A nanobody against a putative quinol monooxygenase

The surface covered by this nanobody lay on a putative quinol monooxygenase from Actinomycetota. It combined a largely hydrophobic stretch of helix with a neighbouring strand that offered exposed backbone and charged side chains.

Target sequence: MTFICSARWTTTPDARDRVLDALMSLAAASRQEPGNLAYVVHVSDEDPGVLQIFENYVDEAAFDAHVASEHFQRWAVREAIPLLVTRERAFSRSVDAV

Starting nanobody: QVQLVETGGGLVQPGGSLKLSCAASGSNGRILAMGWYRQAPGKQRELVATMINGTIIESEDSVKGRFTISRDNAKNTVYLQMNSLKPEDTAVYYCNADIYENGATLYWGQGTQVTVSS

Structure prediction before any mutation:
């Protein structure tokens, strides 16, 4: 089983493009983490100010390492979070019946 | 539901000091980060300092060596000691918490005003 985080970052229309720019940099760096299996950024069809992320990690400790990483510091903590209205997360475990 | 309560703001003269405090209550999950952001008039909100898993992350451009973040984990409280305050530090200071749980995981306090003026 892998550790999955489905994240939802709510921005204002004015801040959305800046948050998205930071998020694309965060995604590129996050995909290089030894414990990251996937990091997919997508935009809500209902509200373009809502950015969504599918994150897949080998285990929960790998997610903790992601949050503690320098790229999370640079792109999430310094750049994106100040511009967020809210953020939501849903944690789950993969069920792979291959 | 997490609530963040900030205290310690106020009016000070240039060169003065303030200590901000923010207590988190109502958490059902592990607090991954607690810290401080600020928003000056006409500016975007920006990082001041935060502590993530015991690691301190500070703004390098605005607070260079003048502000110290600390945390009391038993009280779920984060502090910001602000020394050598300048008029440029005038802003609303917001407490922020990142919570390890399902649902809303990023919480903002209502903010506390810091005004540095002679």
């Amino acid at each position: 089983m892998t550790f999955i985080c489905s994240a939802r970052w709510t921005t204002t229309p004015d801040a959305r493009d800046r948050v998205l720019d930071a998020l694309m940099s965060l995604a590129a760096a996050s995909r290089q983490e030894p414990g990251n299996l996937a990091y997919v950024v997508h935009v809500s069809d209902e509200d373009p100010g809502v950015l969504q992320i599918f994150e897949n990690y080998v285990d929960e400790a790998a997610f903790d390492a992601h949050v503690a990483s320098e790229h999370f510091q640079r792109w999430a903590v310094r750049e994106a979070i100040p511009l967020l209205v809210t953020r939501e997360r849903a944690f789950s475990r993969s069920v792979d019946a291959v | 539901q997490v609530q963040l309560v900030e205290t310690g703001g106020g009016l000070v003269q240039p060169g003065g000091s303030l200590k901000l405090s923010c207590a988190a209550s109502g958490s059902n999950g592990r607090i991954l980060a607690m810290g401080w952001y600020r928003q000056a008039p006409g500016k975007q909100r920006e990082l001041v300092a935060t502590m993530i898993n015991g690691t301190i992350i500070e703004s390098e451009d605005s607070v260079k060596g003048r502000f110290t973040i600390s945390r009391d984990n038993a009280k779920n409280t984060v502090y910001l000691q602000m020394n050598s305050l300048k008029p440029e530090d005038t802003a609303v200071y917001y407490c922020n918490a990142d919570i390890y749980e399902n649902g809303a995981t990023l919480y903002w306090g209502q903010g506390t005003q810091v005004t540095v003026s002679s």

Numbering is sequential along each chain and follows no antibody scheme. All structures and outcomes here were computed, so every statement about binding is a prediction from a modelled interface.

At the start, the nanobody's framework residues Y37, R45, L47 and W108 covered a patch formed by the target's V77, R78, I81 and P82, while Q44 reached target R18 and L83. CDR2 met target Q73 and R78, and CDR3 ran along the target strand from R87 to F91. Each round altered the current lead, initially this design.

The first round made the replacement L32I in CDR1, and the bottom line was no change in predicted binding. Leucine only grazed the target's R89, and isoleucine grazed V67 as well. Exchanging similar hydrophobic side chains at the rim apparently mattered little, and the starting design stayed.

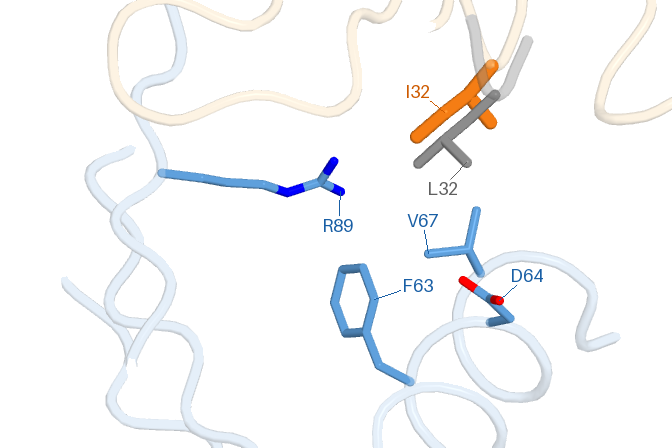
L32I near target F63, D64, V67 and R89, with the old side chain gray, the new one orange and the target's residues blue. Each close-up shows one of several predicted models, with close polar atoms joined by dashes; some don't hold up in repeat predictions, and the text doesn't count them.

The S59N variant, altered in CDR2, was compared with the current lead, and its predicted binding was judged equivalent. Both small polar residues merely brushed the target's R78, so the amide found no new partner. It was not kept.

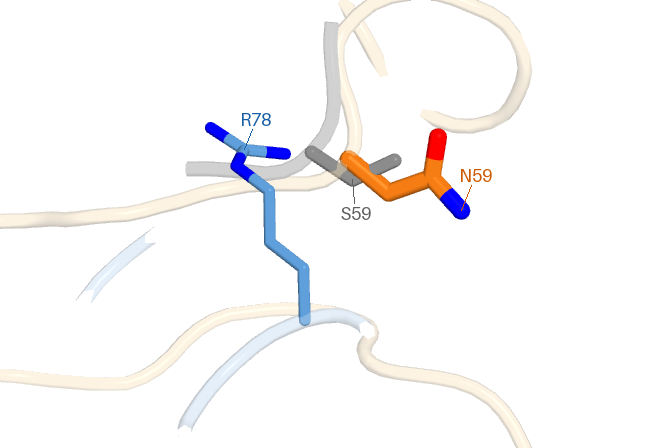
S59N beside target R78.

D98R, in CDR3, probably made a far worse binder, according to the model. Aspartate had formed salt bridges with the target's R87 and R89, whereas the arginine variant could not be placed reliably on the target. The likely cause was charge reversal, which turned attraction to those arginines into repulsion. Aspartate stayed.

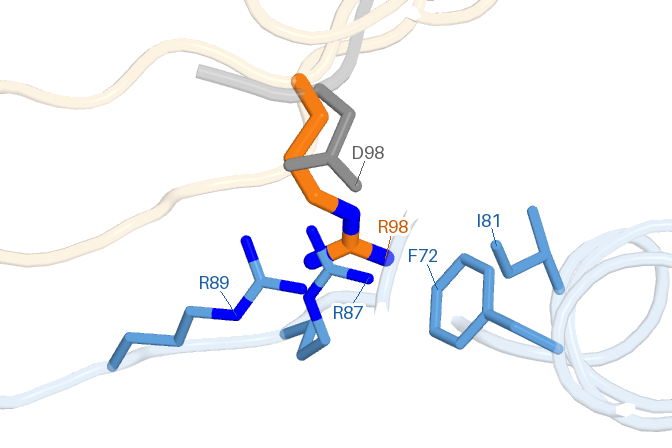
D98R laid onto the earlier design's pose, with target F72, I81, R87 and R89.

With A104L and L106I together in CDR3, predicted binding persisted about unchanged. Alanine had hardly reached the target, but L104 lay against target R89 and F91 and made a backbone hydrogen bond with R89. Position 106 shifted from target I81, L84 and R87 to T86 and R87, gaining backbone bonds. Meanwhile the binder's D98 lost its salt bridge to R87, and Y100 and N102 lost hydrogen bonds. Gains and losses seemed to cancel, and neither replacement was kept.

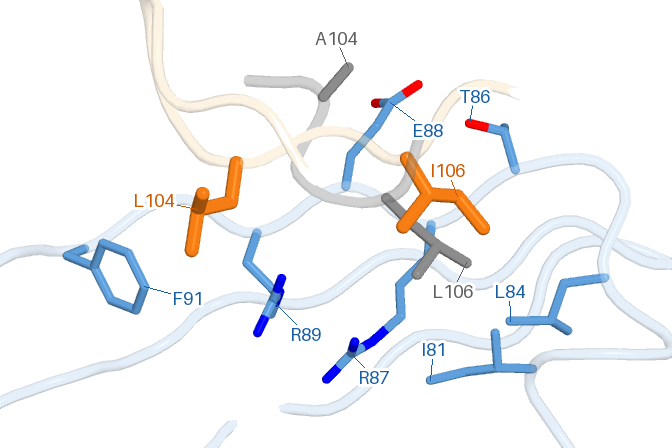
A104L and L106I among target I81, L84, T86, R87, E88, R89 and F91.

For I57V in CDR2, the upshot was that predicted binding was unaffected. Valine rested against the target's Q73 as isoleucine had, suggesting that the extra carbon contributed little. The current lead stood.

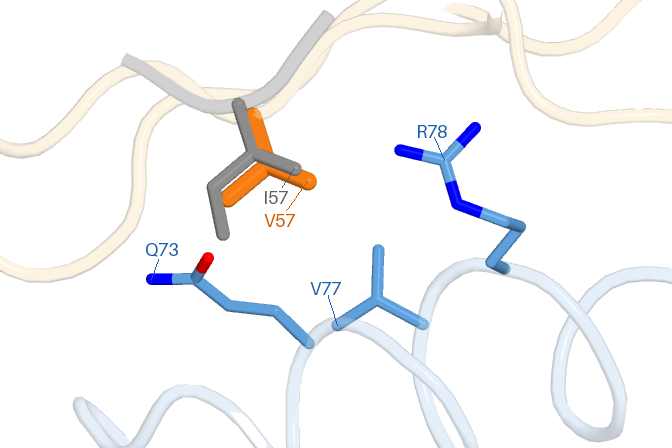
I57V with target Q73, V77 and R78.

The variant carrying I99L and N102D in CDR3 was predicted to bind about as well as the current lead. Either residue at 99 only skimmed the target's R89. D102 preserved asparagine's hydrogen bond to the backbone of target F91 and added contact with A90, while the binder's T105 lost its packing against R89. The pair was set aside.

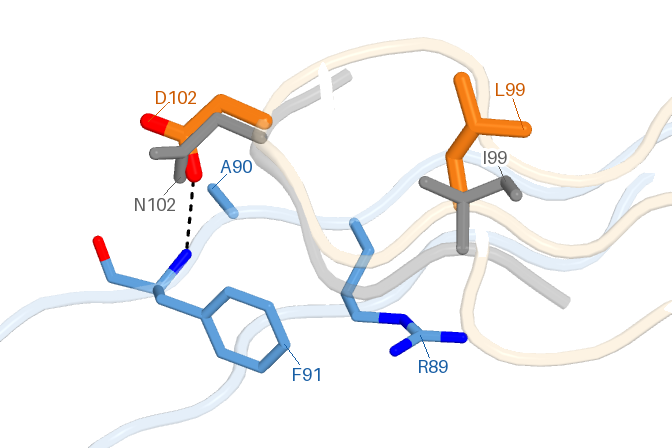
I99L and N102D beside target R89, A90 and F91.

I52V, in CDR2, was modelled as a probably neutral change. Isoleucine had made only glancing contact with the target's V77, and the shorter valine made no lasting contact. There was apparently little to lose, and isoleucine remained.

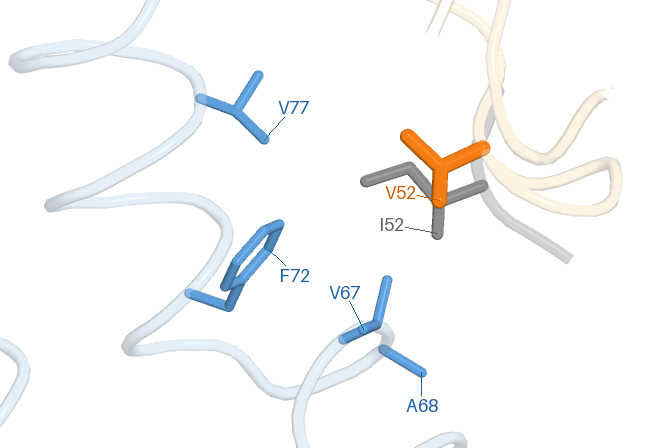
I52V near target V67, A68, F72 and V77.

When I57P in CDR2 was combined with D98R in CDR3, predicted binding deteriorated sharply. The current lead had I57 against the target's Q73 and D98 paired with R87 and R89, but this variant had no trustworthy bound arrangement. D98R alone had done the same, so the effect of proline could not be read. Both were dropped.

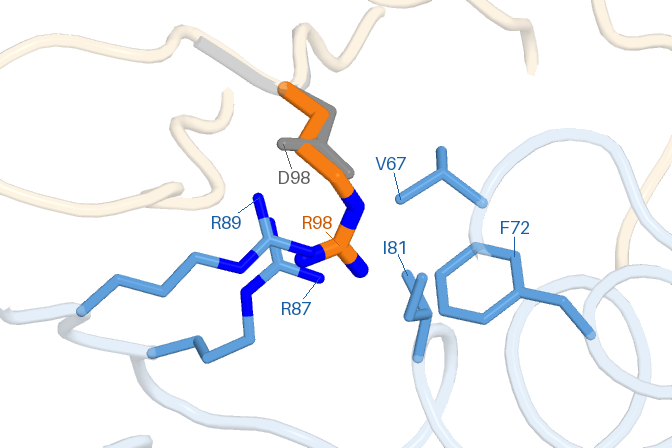
D98R in the double variant, laid onto the earlier design's pose, with target V67, F72, I81, R87 and R89.

The net result of Y100F in CDR3 was similar predicted binding. Tyrosine had hydrogen-bonded to the target's E60 and leaned on F63 and F91. Phenylalanine lacked the hydroxyl for that bond but nestled among target F3, E60, F63 and F91, and the binder's R30 gained a salt bridge to E60. These contacts may have compensated. Tyrosine was retained.

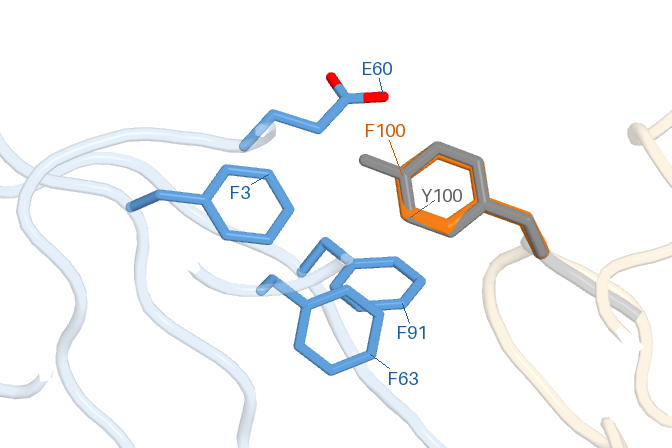
Y100F among target F3, E60, F63 and F91.

The Y100D variant was also judged equivalent to the current lead in predicted binding. Aspartate gave up the bond to target E60 and the ring contacts with F63 and F91, and formed nothing persistent in their place. The contacts did not explain why this cost so little. It was not adopted.

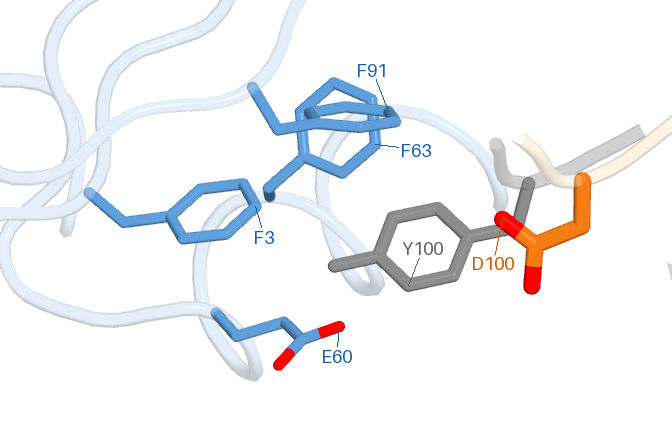
Y100D with target F3, E60, F63 and F91.

N53Y, in CDR2, was modelled as probably a better binder. Asparagine had no stable contact with the target, whereas tyrosine lay against V67 and A68 on a target helix, and the binder's neighbouring I52 now met F72. The large ring plausibly buried hydrophobic surface that the small amide had left uncovered. This variant became the current lead.

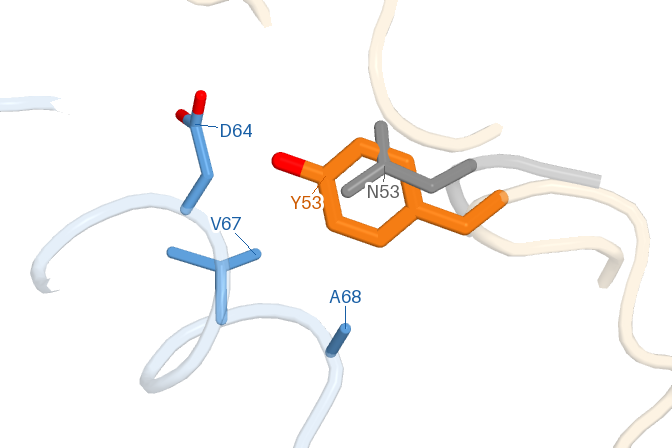
N53Y beside target D64, V67 and A68.

With Y100N, predicted binding fell relative to the new lead. Tyrosine's hydrogen bond and packing gave way to faint contacts with target F63, D64, R89 and F91, and the binder's T105 lost a backbone hydrogen bond to R87. Loss of the ring was an incomplete explanation, because aspartate had been tolerated here, albeit before N53Y. Tyrosine stayed.

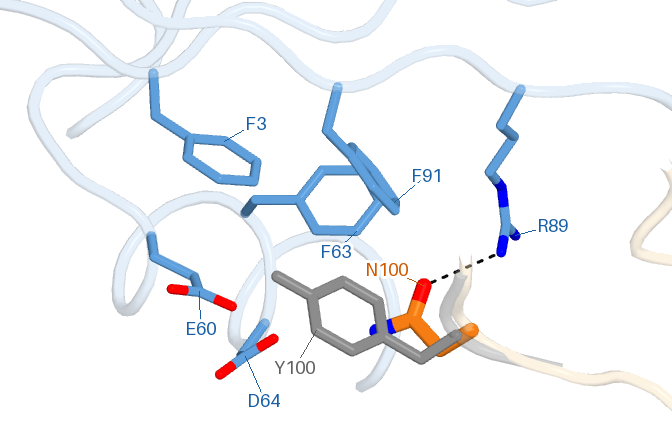
Y100N with target F3, E60, F63, D64, R89 and F91.

The verdict on Y100W was poorer predicted binding. Tryptophan still lay against target E60, F63 and F91, but without the hydrogen bond to E60. The binder's I52 lost contact with F72, and T105 again lost its backbone bond to R87. As phenylalanine and aspartate had also lacked the E60 bond, these more distant disturbances may have mattered more. It was discarded.

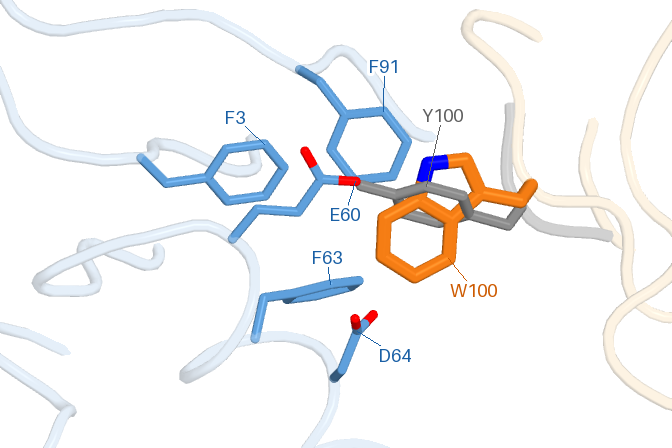
Y100W with target F3, E60, F63, D64 and F91.

The D98Y variant was set against the current lead, and its predicted binding was judged worse. Tyrosine lay along the target's R87 and R89 and hydrogen-bonded to R89, but could form no salt bridge. The binder's I57, A104 and T105 gained contacts, while framework Y37 lost its hold on target V77 and I81, and L47 slipped off V77. Together with D98R, this suggested that the site favored a negative charge, so aspartate remained.

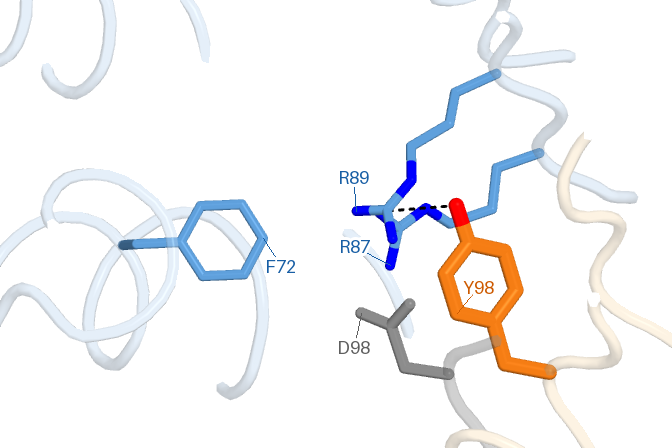
D98Y with target F72, R87 and R89.

L32I in CDR1 together with E101S in CDR3 probably gave a better binder, by the model's estimate. I32 still grazed the target's V67 but no longer R89, and serine brushed R89 and F91 just as glutamate had. These contacts did not explain the gain. L32I had been neutral in the starting design, which pointed toward E101S, but serine was never tried alone. Both were carried into the new lead.

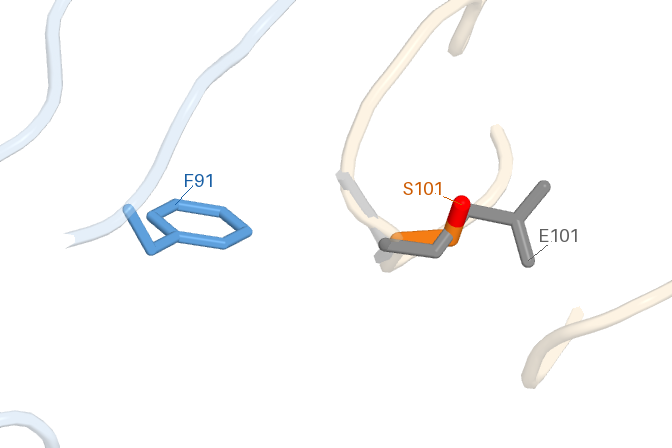
E101S beside target F91.

With Y53A, predicted binding deteriorated. The methyl group could not maintain tyrosine's contacts with the target's V67 and A68. Like the original asparagine, alanine left this patch bare, supporting the inference that the ring's reach was useful. Tyrosine was kept.

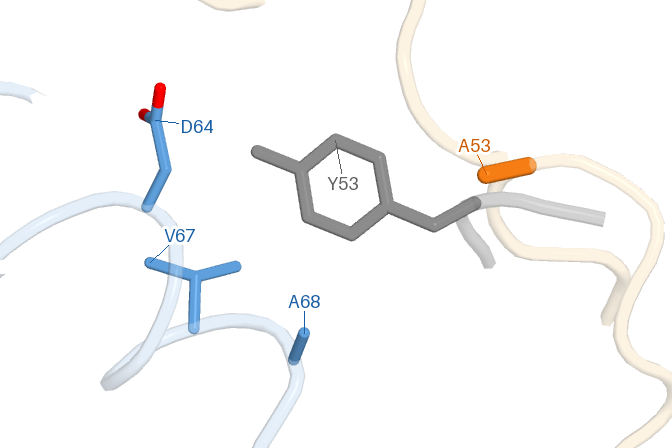
Y53A near target D64, V67 and A68.

For G103R with A104P in CDR3, the bottom line was weaker predicted binding. Arginine formed a salt bridge with the target's E88, but glycine's backbone bond with R89 disappeared, and proline only skimmed the strand. Binder residues 99 to 101 gained bonds to R89, while Y37 and N102 lost hydrogen bonds and Y53 left target A68. Both replacements restricted backbone freedom and may have reshaped the loop, though neither could be blamed alone. They were dropped.

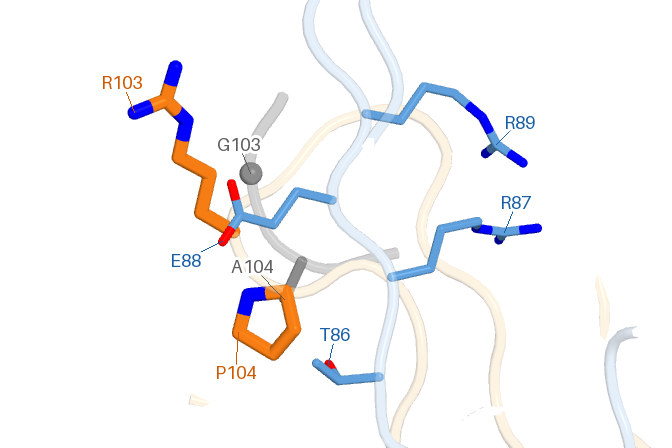
G103R and A104P along target T86, R87, E88 and R89.

The A104G variant was predicted to bind less well than the current lead. Both residues made only marginal contact with the target's R87 and E88, so the contacts offered no explanation. A second glycine beside the binder's G103 may have made the loop too flexible. Alanine stayed.

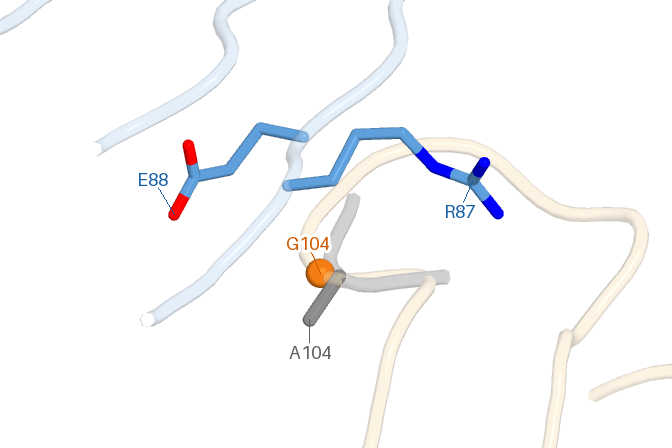
A104G beside target R87 and E88.

T105S, in CDR3, was modelled as a probable improvement in binding. Serine preserved threonine's hydrogen bonds to the backbone and side chain of target R87, along with its packing against R89, and added a bond from its own backbone to R87. Removing the methyl branch may have let the loop settle more closely against the strand. The replacement was kept.

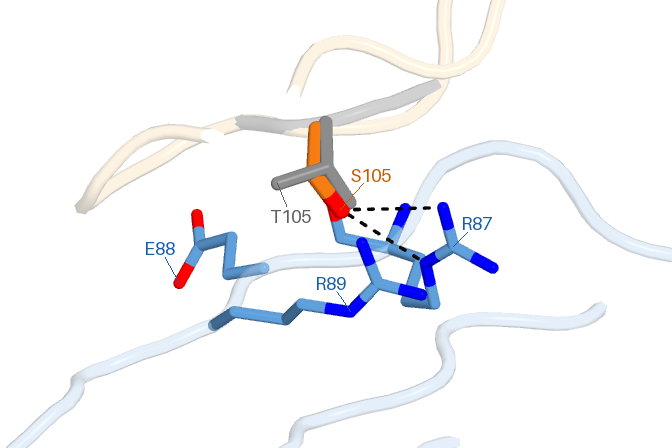
T105S with target R87, E88 and R89.

That variant was the best design overall. It carried L32I, N53Y, E101S and T105S and was predicted to bind far better than the start. In its confidently modelled interface, Y53 also hydrogen-bonded to the target's D64.

Final nanobody: QVQLVETGGGLVQPGGSLKLSCAASGSNGRIIAMGWYRQAPGKQRELVATMIYGTIIESEDSVKGRFTISRDNAKNTVYLQMNSLKPEDTAVYYCNADIYSNGASLYWGQGTQVTVSS

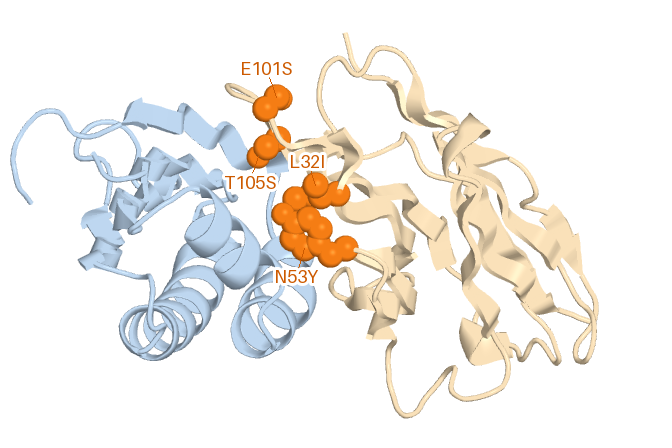
The whole final complex, with the target pale blue, the binder pale orange and the side chains that differ from the start as orange spheres.

The predictions favored an acidic residue at binder position 98, facing target R87 and R89, and a tyrosine at 53, covering V67 and A68. Along the target strand they favored a CDR3 able to pair backbone with backbone, with glycine at 103, alanine at 104 and a small hydroxyl side chain at 105. Tyrosine at 100 suited target E60, F63 and F91, although phenylalanine and aspartate were tolerated in the starting design. Serine at 101 was favored in combination with I32.

The framework's Y37, R45, L47 and W108 supplied aromatic, aliphatic and hydrogen-bonding contacts around target V77 to L84, but were never varied. Conservative replacements at 32, 52, 57 and 59 made little predicted difference on their own. The predictions argued most strongly against a positive charge at 98, and also against tyrosine there, a small residue at 53, asparagine or tryptophan at 100, glycine at 104, and arginine at 103 paired with proline at 104.